# Side-chain swaps in a nanobody against a helix-turn-helix protein

The starting design is a nanobody that sits across helices and adjoining loops of its target, a helix-turn-helix domain protein from an unclassified Pelotomaculum. Nothing here has been tested at the bench: all structures and outcomes are computed.

Target: MPERAILKKHREKLGLTQQQVADIASINIRQYQRFESGERRISGTSFRIGAAIADILELDVHELVYNHTVEAYLKEKKEMERLKNQSEEE

Starting nanobody: QVQLVESGGGLVRPGGSLRLSCAASGSIASAFYMGWYRQAPGKQRELVARIFSNDITNYADSVKGRFTISRDNAKNAVYLQMNSLKPEDTAVYYCNALYFDEDYSRYWGQGTQVTVSS

This is the structural model for those sequences.
């Protein structure tokens, strides 16, 4: 599940609007919406803002930013290599 | 260091009300949030209610419309008004505070028992 979907799923489970999360995190709603659209990653913002969003949404910052991101990268890399090998066999 | 002390728990009949209090030894105005969690025997601790520094609140679905979290920064206290209590609300209720200071400090109270029974 991509980061943007994880953020949205947890926010909706907690009954919070995007505006409410932005207000709590002390950021502009447009800044928050970029995380839920996937235009920006939590890892690409200040640690304070990333940690605040994770705590608001009751997410583990380490799993959201580090382990989940690394796991997704490794899965994507393996899939790209598999598709490349299939293409070269023809 | 912040100490949190809960009070106001007890035995109440179904449909009754209780008001939990959480007294903090430090300022709660600077807390990122204050909250109430609960744990019934054999179950995982679950969120009940939170209040953020800007007074935005959120609640577990099971308590929406029945419970209200509030705070009084002058008294360094957070409250949970619990109405229309049900047997499934029986649990130990814990006060929690999170601070975004340099230590990223999180504190828990010792808990107060709430029992809803005939």
């Amino acid at each position: 599940m991509p980061e943007r979907a994880i953020l949205k799923k947890h926010r909706e489970k907690l009954g919070l609007t995007q505006q409410q999360v932005a207000d709590i995190a002390s950021i502009n709603i447009r800044q928050y919406q970029r995380f839920e659209s996937g235009e920006r990653r939590i890892s690409g913002t200040s640690f304070r803002i990333g940690a605040a969003i994770a705590d608001i949404l009751e997410l583990d910052v380490h799993e959201l930013v580090y382990n989940h991101t690394v796991e997704a990268y490794l899965k994507e890399k393996k899939e790209m290599e598999r598709l490349k090998n299939q293409s070269e066999e023809e | 260091q912040v100490q949190l002390v809960e009070s106001g728990g007890g035995l109440v009949r179904p449909g009754g009300s209780l008001r939990l209090s959480c007294a903090a030894s430090g300022s709660i105005a600077s807390a990122f949030y204050m909250g109430w969690y609960r744990q019934a025997p054999g179950k995982q601790r679950e969120l009940v209610a939170r209040i953020f520094s800007n007074d935005i609140t959120n609640y577990a679905d099971s308590v929406k419309g029945r419970f209200t979290i509030s705070r009084d920064n002058a008294k360094n206290a957070v409250y949970l008004q619990m109405n229309s209590l049900k047997p499934e609300d029986t649990a130990v209720y814990y006060c929690n505070a999170l601070y975004f200071d340099e230590d990223y400090s999180r504190y828990w109270g010792q808990g107060t028992q709430v029992t809803v029974s005939s």

Residues are numbered sequentially along each chain, without an antibody numbering scheme. The nanobody's Phe32 and Phe52 rest on the target's hydrophobic Ile24 and Ile56. Nearby, the target's acidic Asp55 and Glu58 form salt bridges with the binder's Arg106 and Arg50, respectively.

Each mutant makes one swap in the parent sequence, meaning the best design up to that point.

## Glycine in place of Asp103

Problem: The binder's Asp103, in CDR3, has no lasting contact with the target. What does glycine do here?

Solution: The mutant scores above the parent sequence and takes over that role. Gly103 makes no steady contact either, though the binder's Tyr37 now packs against target Glu58. Shedding a negative charge may help near an acidic site, or glycine may let the loop settle differently.

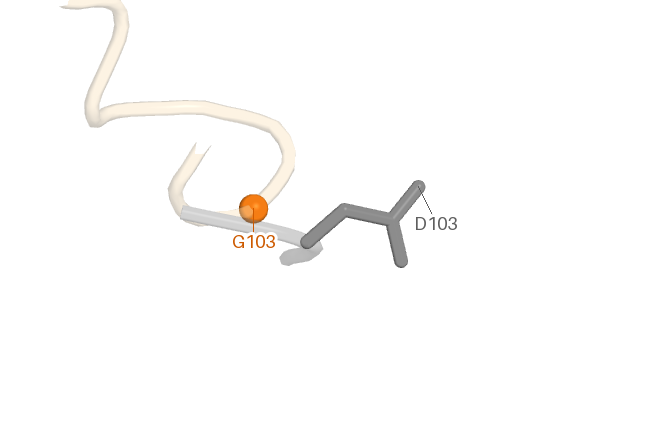
Glycine in place of Asp103, with no target residue near enough to draw; close-ups show old side chains in gray, new ones in orange and target residues in blue. These views use one predicted model apiece and draw its polar contacts as dashes; the discussion ignores those that don't recur across predictions.

## Phenylalanine in place of Leu98

Problem: Leu98 in CDR3 lies against target Asp55. How does phenylalanine compare?

Solution: It scores far below the parent sequence. Phe98 still meets Asp55, but the binder's Tyr104 loses its hydrogen bond and packing there, and Tyr37 no longer packs on target Glu58. The larger ring probably displaces its neighbors.

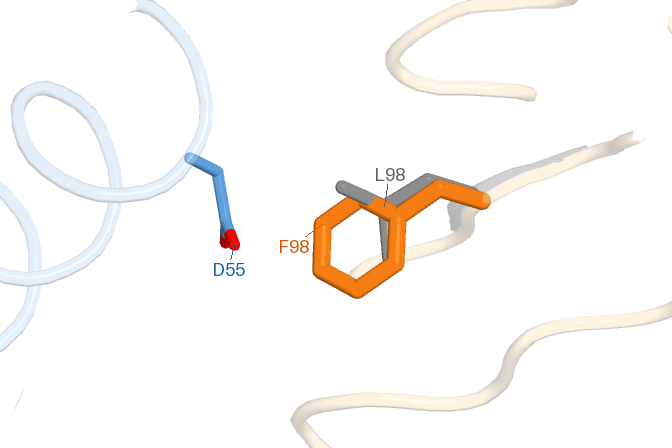
Phenylalanine in place of Leu98, with target Asp55.

## Tryptophan in place of Asn54

Problem: Asn54 in CDR2 only grazes target Asp23 and Ile24. What happens with tryptophan?

Solution: The score falls far below that of the parent sequence. No reliable binding pose emerges, which suggests that this turn needs a small residue or asparagine's particular backbone preferences.

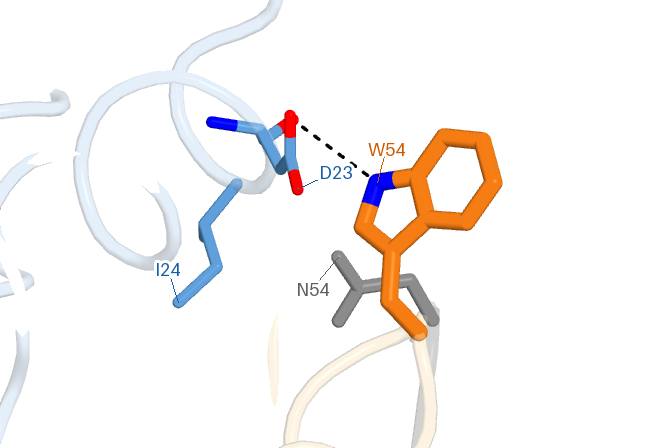
Tryptophan in place of Asn54, with target Asp23 and Ile24.

## Tyrosine in place of Phe32

Problem: Phe32 in CDR1 nestles against target Ile24, Ala52 and Ile56. What does tyrosine's extra hydroxyl change?

Solution: This mutant scores far below the parent sequence, and its placement on the target becomes uncertain. The hydrophobic patch may leave little room for anything longer or more polar than phenylalanine.

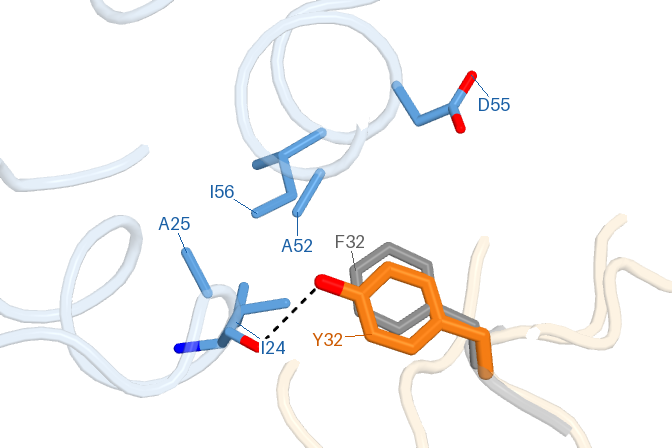
Tyrosine in place of Phe32, with target Ile24, Ala52, Asp55 and Ile56.

## Methionine in place of Arg50

Problem: Arg50 in CDR2 packs against target Glu58, forms a salt bridge with it, and hydrogen-bonds to the backbone of target Asp55 and Ile56. How does methionine fare?

Solution: Far below the parent sequence, with no convincing pose. Methionine is long and flexible but has neither charge nor side-chain hydrogen-bond donors, so it probably cannot anchor the binder as arginine does.

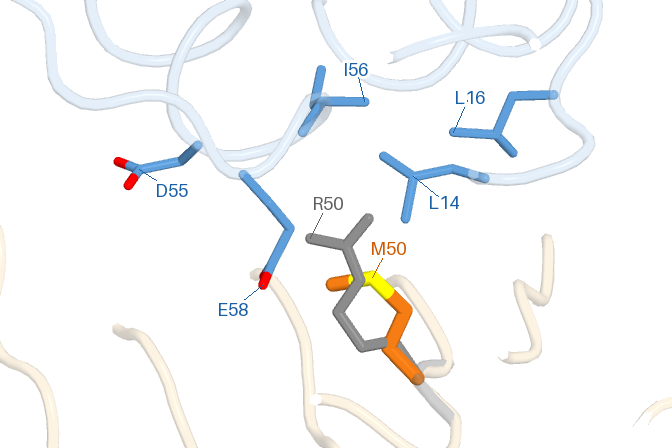
Methionine in place of Arg50, overlaid on the earlier pose, with target Asp55, Ile56 and Glu58.

## Leucine in place of Ile56

Problem: The binder's own Ile56, in CDR2, packs against target Gln20 and Ile24. What follows from swapping in its isomer, leucine?

Solution: The mutant lands far below the parent sequence. Leu56 touches the same residues, but the binder's Phe52 loses contact with target Ile56. Isoleucine's branch close to the backbone may help position the loop.

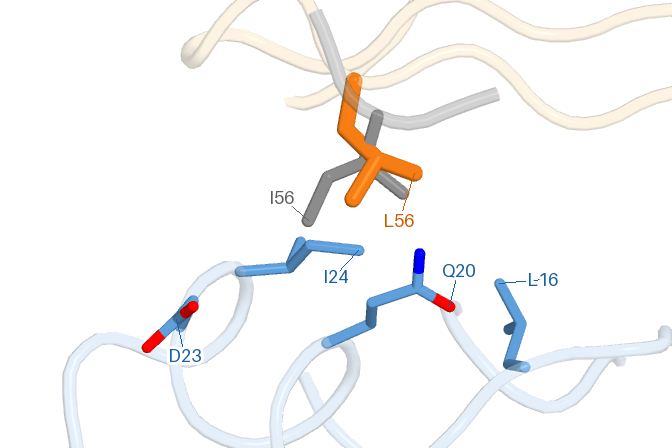
Leucine in place of binder Ile56, with target Gln20 and Ile24.

## Tyrosine in place of Phe100

Problem: Phe100 in CDR3 rests on target Ala51 and Ala52. What does tyrosine do at this spot?

Solution: It scores above the parent sequence, and the swap is carried forward. Tyr100 hydrogen-bonds to target Asp55, although packing on the alanines is no longer steady in this mutant. The hydroxyl likely helps because an acceptor lies within reach.

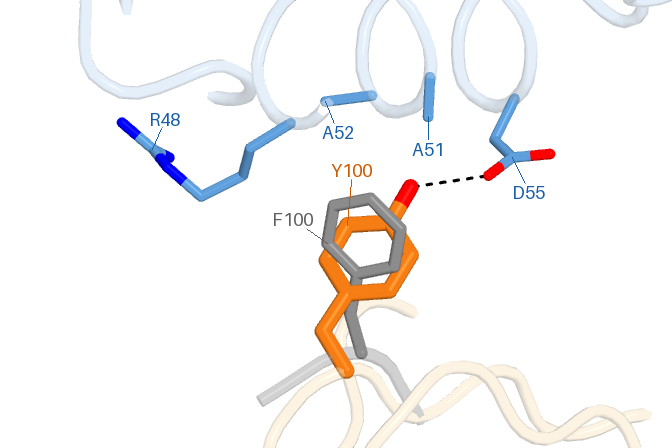
Tyrosine in place of Phe100, with target Ala51, Ala52 and Asp55.

## Threonine in place of Phe52

Problem: Phe52 in CDR2 covers target Ile24 and Ile56. How does the smaller threonine compare?

Solution: The mutant scores far below the parent sequence and has no dependable pose. Threonine presumably cannot span the two isoleucines as a broad aromatic ring does.

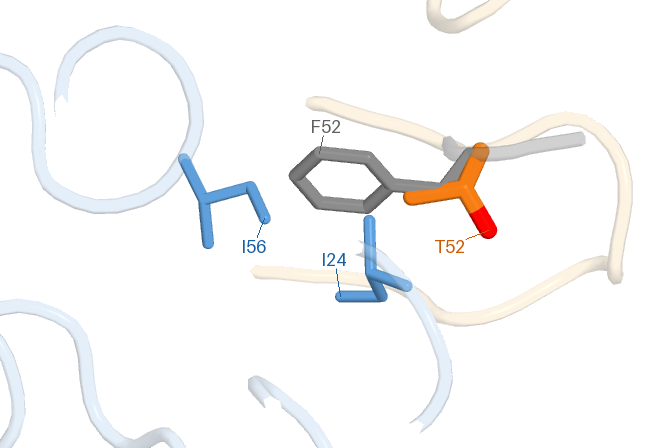
Threonine in place of Phe52, overlaid on the earlier pose, with target Ile24 and Ile56.

## Tryptophan in place of Phe32

Problem: In the current parent sequence, Phe32 contacts target Ile24 and Ile56. What about tryptophan here?

Solution: It scores below the parent sequence. Trp32 keeps those contacts, reaches target Ala52 and Asp55, and hydrogen-bonds to the backbone of Ile24, but the binder's Phe52 comes away from target Ile56. As with tyrosine, the enlarged side chain seems to fit less well, despite touching more.

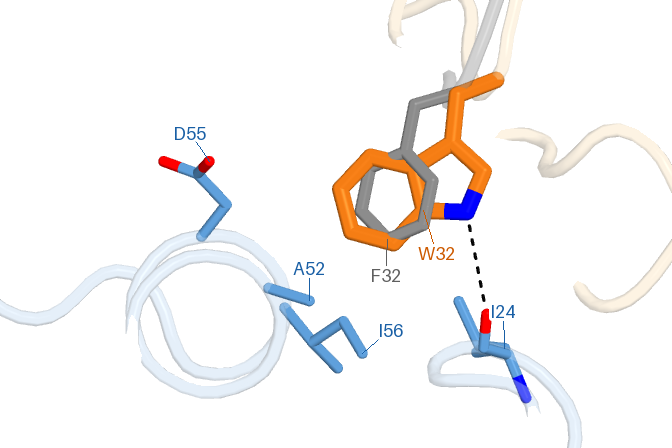
Tryptophan in place of Phe32, with target Ile24, Ala52, Asp55 and Ile56.

## Phenylalanine in place of Asn58

Problem: Asn58 in CDR2 packs on target Leu16 and hydrogen-bonds to the backbone of target Leu14. How does phenylalanine fare beside these leucines?

Solution: The score drops far below the parent sequence's, and the pose is left in doubt. The ring cannot supply the hydrogen bond and may be too bulky.

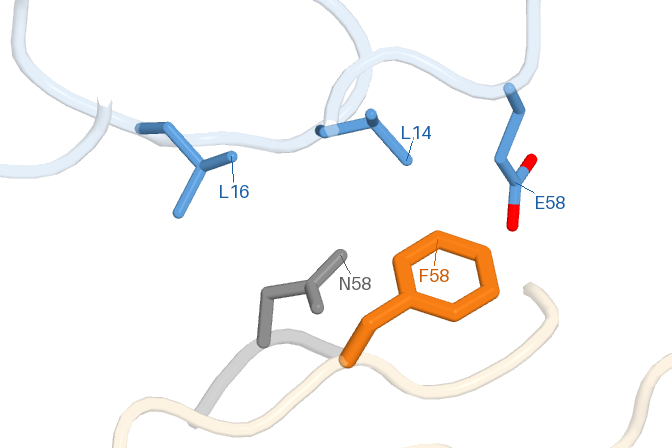
Phenylalanine in place of Asn58, with target Leu14 and Leu16.

## Tyrosine in place of Ser53

Problem: Ser53 in CDR2 makes no consistent contact with the target. What changes with tyrosine?

Solution: The mutant scores above the parent sequence and replaces it. Tyr53 packs on target Ile24 and hydrogen-bonds to target Ser26 and the backbone of Asp23 and Ile24. It appears to bridge a gap that serine cannot, reaching polar groups where a helix ends.

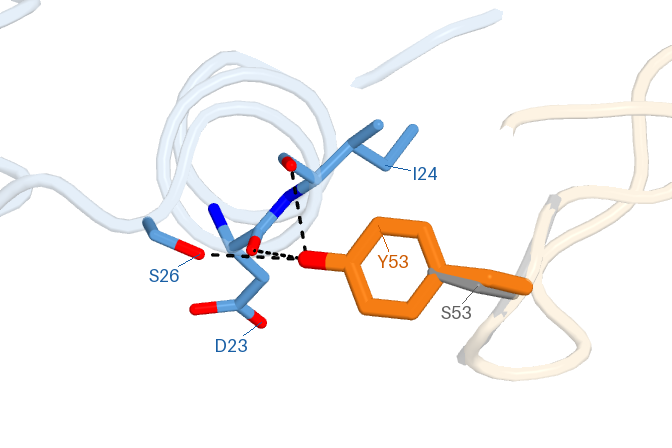
Tyrosine in place of Ser53, with target Asp23, Ile24 and Ser26.

## Leucine in place of Phe52

Problem: Phe52 still sits on target Ile24 and Ile56. What is the effect of leucine, another hydrophobic residue?

Solution: This mutant comes in far below the parent sequence, with no trustworthy pose. Taken with threonine, that suggests the ring's size and flat shape matter beyond hydrophobicity alone.

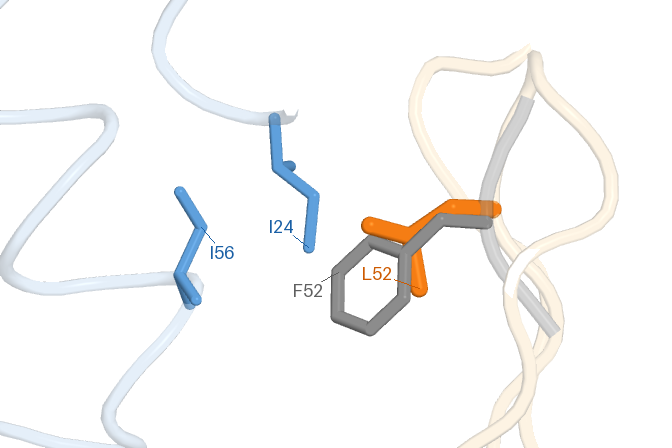
Leucine in place of Phe52, with target Ile24 and Ile56.

## Tryptophan in place of Tyr59

Problem: Tyr59 in CDR2 just brushes target Leu14. What does tryptophan do?

Solution: It scores about level with the parent sequence, which stays in place. Trp59 also hardly reaches Leu14, so the larger ring probably lies outside the interface.

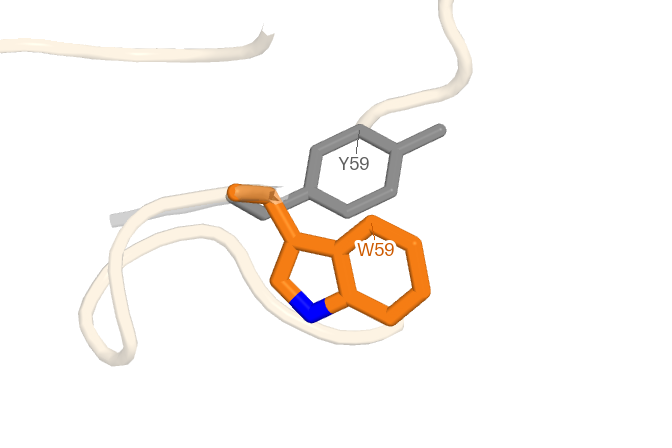
Tryptophan in place of Tyr59, with no target residue near enough to draw.

## Phenylalanine in place of Ile56

Problem: Binder Ile56 lies against target Gln20 and Ile24. How does an aromatic ring compare?

Solution: The mutant scores below the parent sequence. Phe56 adds packing on target Asp23, and the binder's Tyr33 gains a hydrogen bond to target Glu58, but binder Asn58 loses its bond to the Leu14 backbone. As with leucine, replacing isoleucine seems to unsettle nearby contacts.

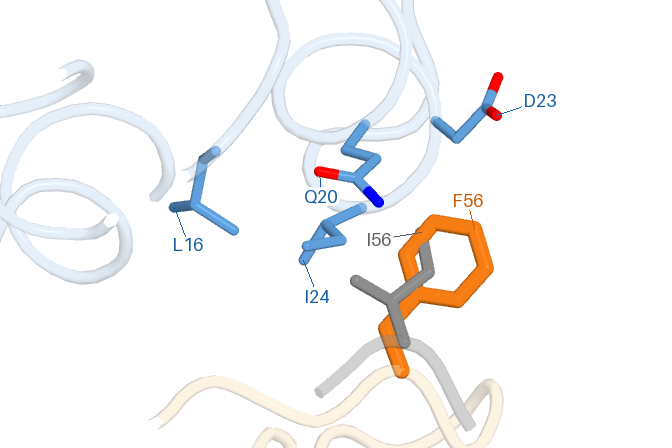
Phenylalanine in place of binder Ile56, with target Gln20, Asp23 and Ile24.

## Phenylalanine in place of Tyr59

Problem: Binder Tyr59 has only a glancing contact with target Leu14. What happens without its hydroxyl?

Solution: The score is essentially unchanged, and the parent sequence is kept. Phe59 remains at the fringe of Leu14, consistent with a position that contributes little.

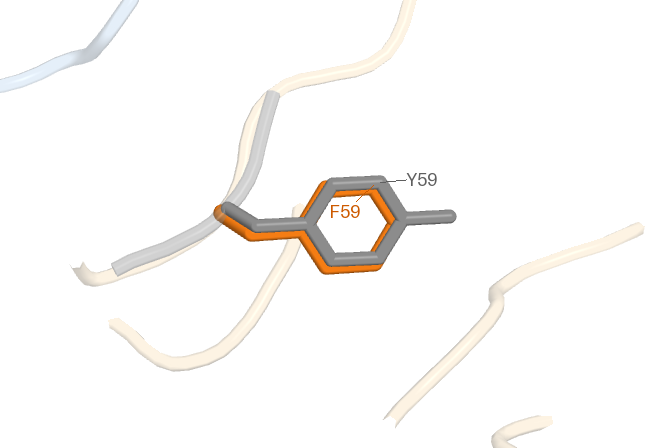
Phenylalanine in place of Tyr59, with no target residue near enough to draw.

## Histidine in place of Asn54

Problem: Binder Asn54 skims target Asp23 and Ile24. How does histidine fare?

Solution: It scores far below the parent sequence. His54 hydrogen-bonds to the backbone of Asp23, while the binder's Tyr53 loses its own bond to that backbone. The two may compete, and, as with tryptophan, a ring may suit this turn poorly.

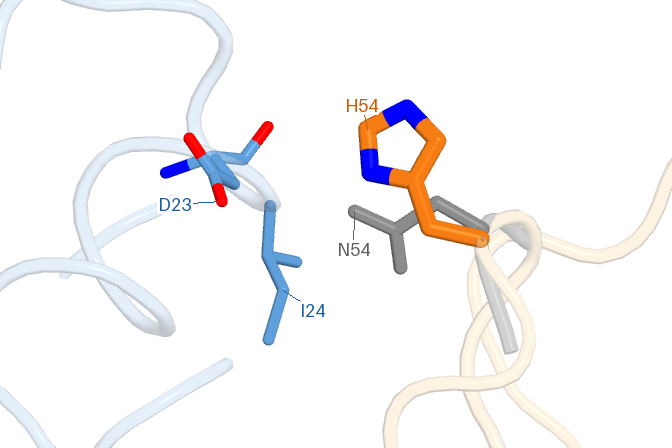
Histidine in place of Asn54, with the earlier binder overlaid on the new pose and target Asp23 and Ile24.

## The resulting design

The best design combines Gly103, Tyr100 and Tyr53. It scores far above the starting nanobody, and its interface is predicted with confidence.

Final nanobody: QVQLVESGGGLVRPGGSLRLSCAASGSIASAFYMGWYRQAPGKQRELVARIFYNDITNYADSVKGRFTISRDNAKNAVYLQMNSLKPEDTAVYYCNALYYDEGYSRYWGQGTQVTVSS

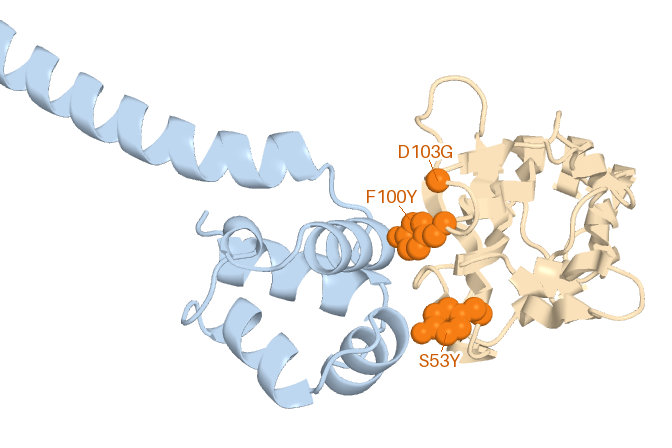
The final complex, with the target in pale blue, the binder in pale orange and side chains that differ from the start as orange spheres.

## What this target wants

The predictions favor a closely fitted hydrophobic center. Phenylalanines at binder positions 32 and 52 cover target Ile24 and Ile56, while isoleucine at binder position 56 meets target Gln20 and Ile24.

Around that center, they favor positive charges and hydrogen-bond donors. The binder's Arg50 and Tyr37 engage target Glu58, and its Arg106, Tyr100 and Tyr104 engage target Asp55, with Leu98 packed alongside. Binder Tyr53 reaches target Asp23, Ile24 and Ser26, and binder Asn58 holds the target's Leu14 backbone. Glycine is preferred to aspartate at binder position 103, while position 59 accepts any of the aromatic residues tried.

The predictions disfavor removing the binder's Arg50, shrinking Phe52, enlarging Phe32, exchanging its Ile56 for leucine or phenylalanine, and putting rings at positions 54, 58 or 98. A new contact is no guarantee of better predicted binding, especially when a neighbor loses one.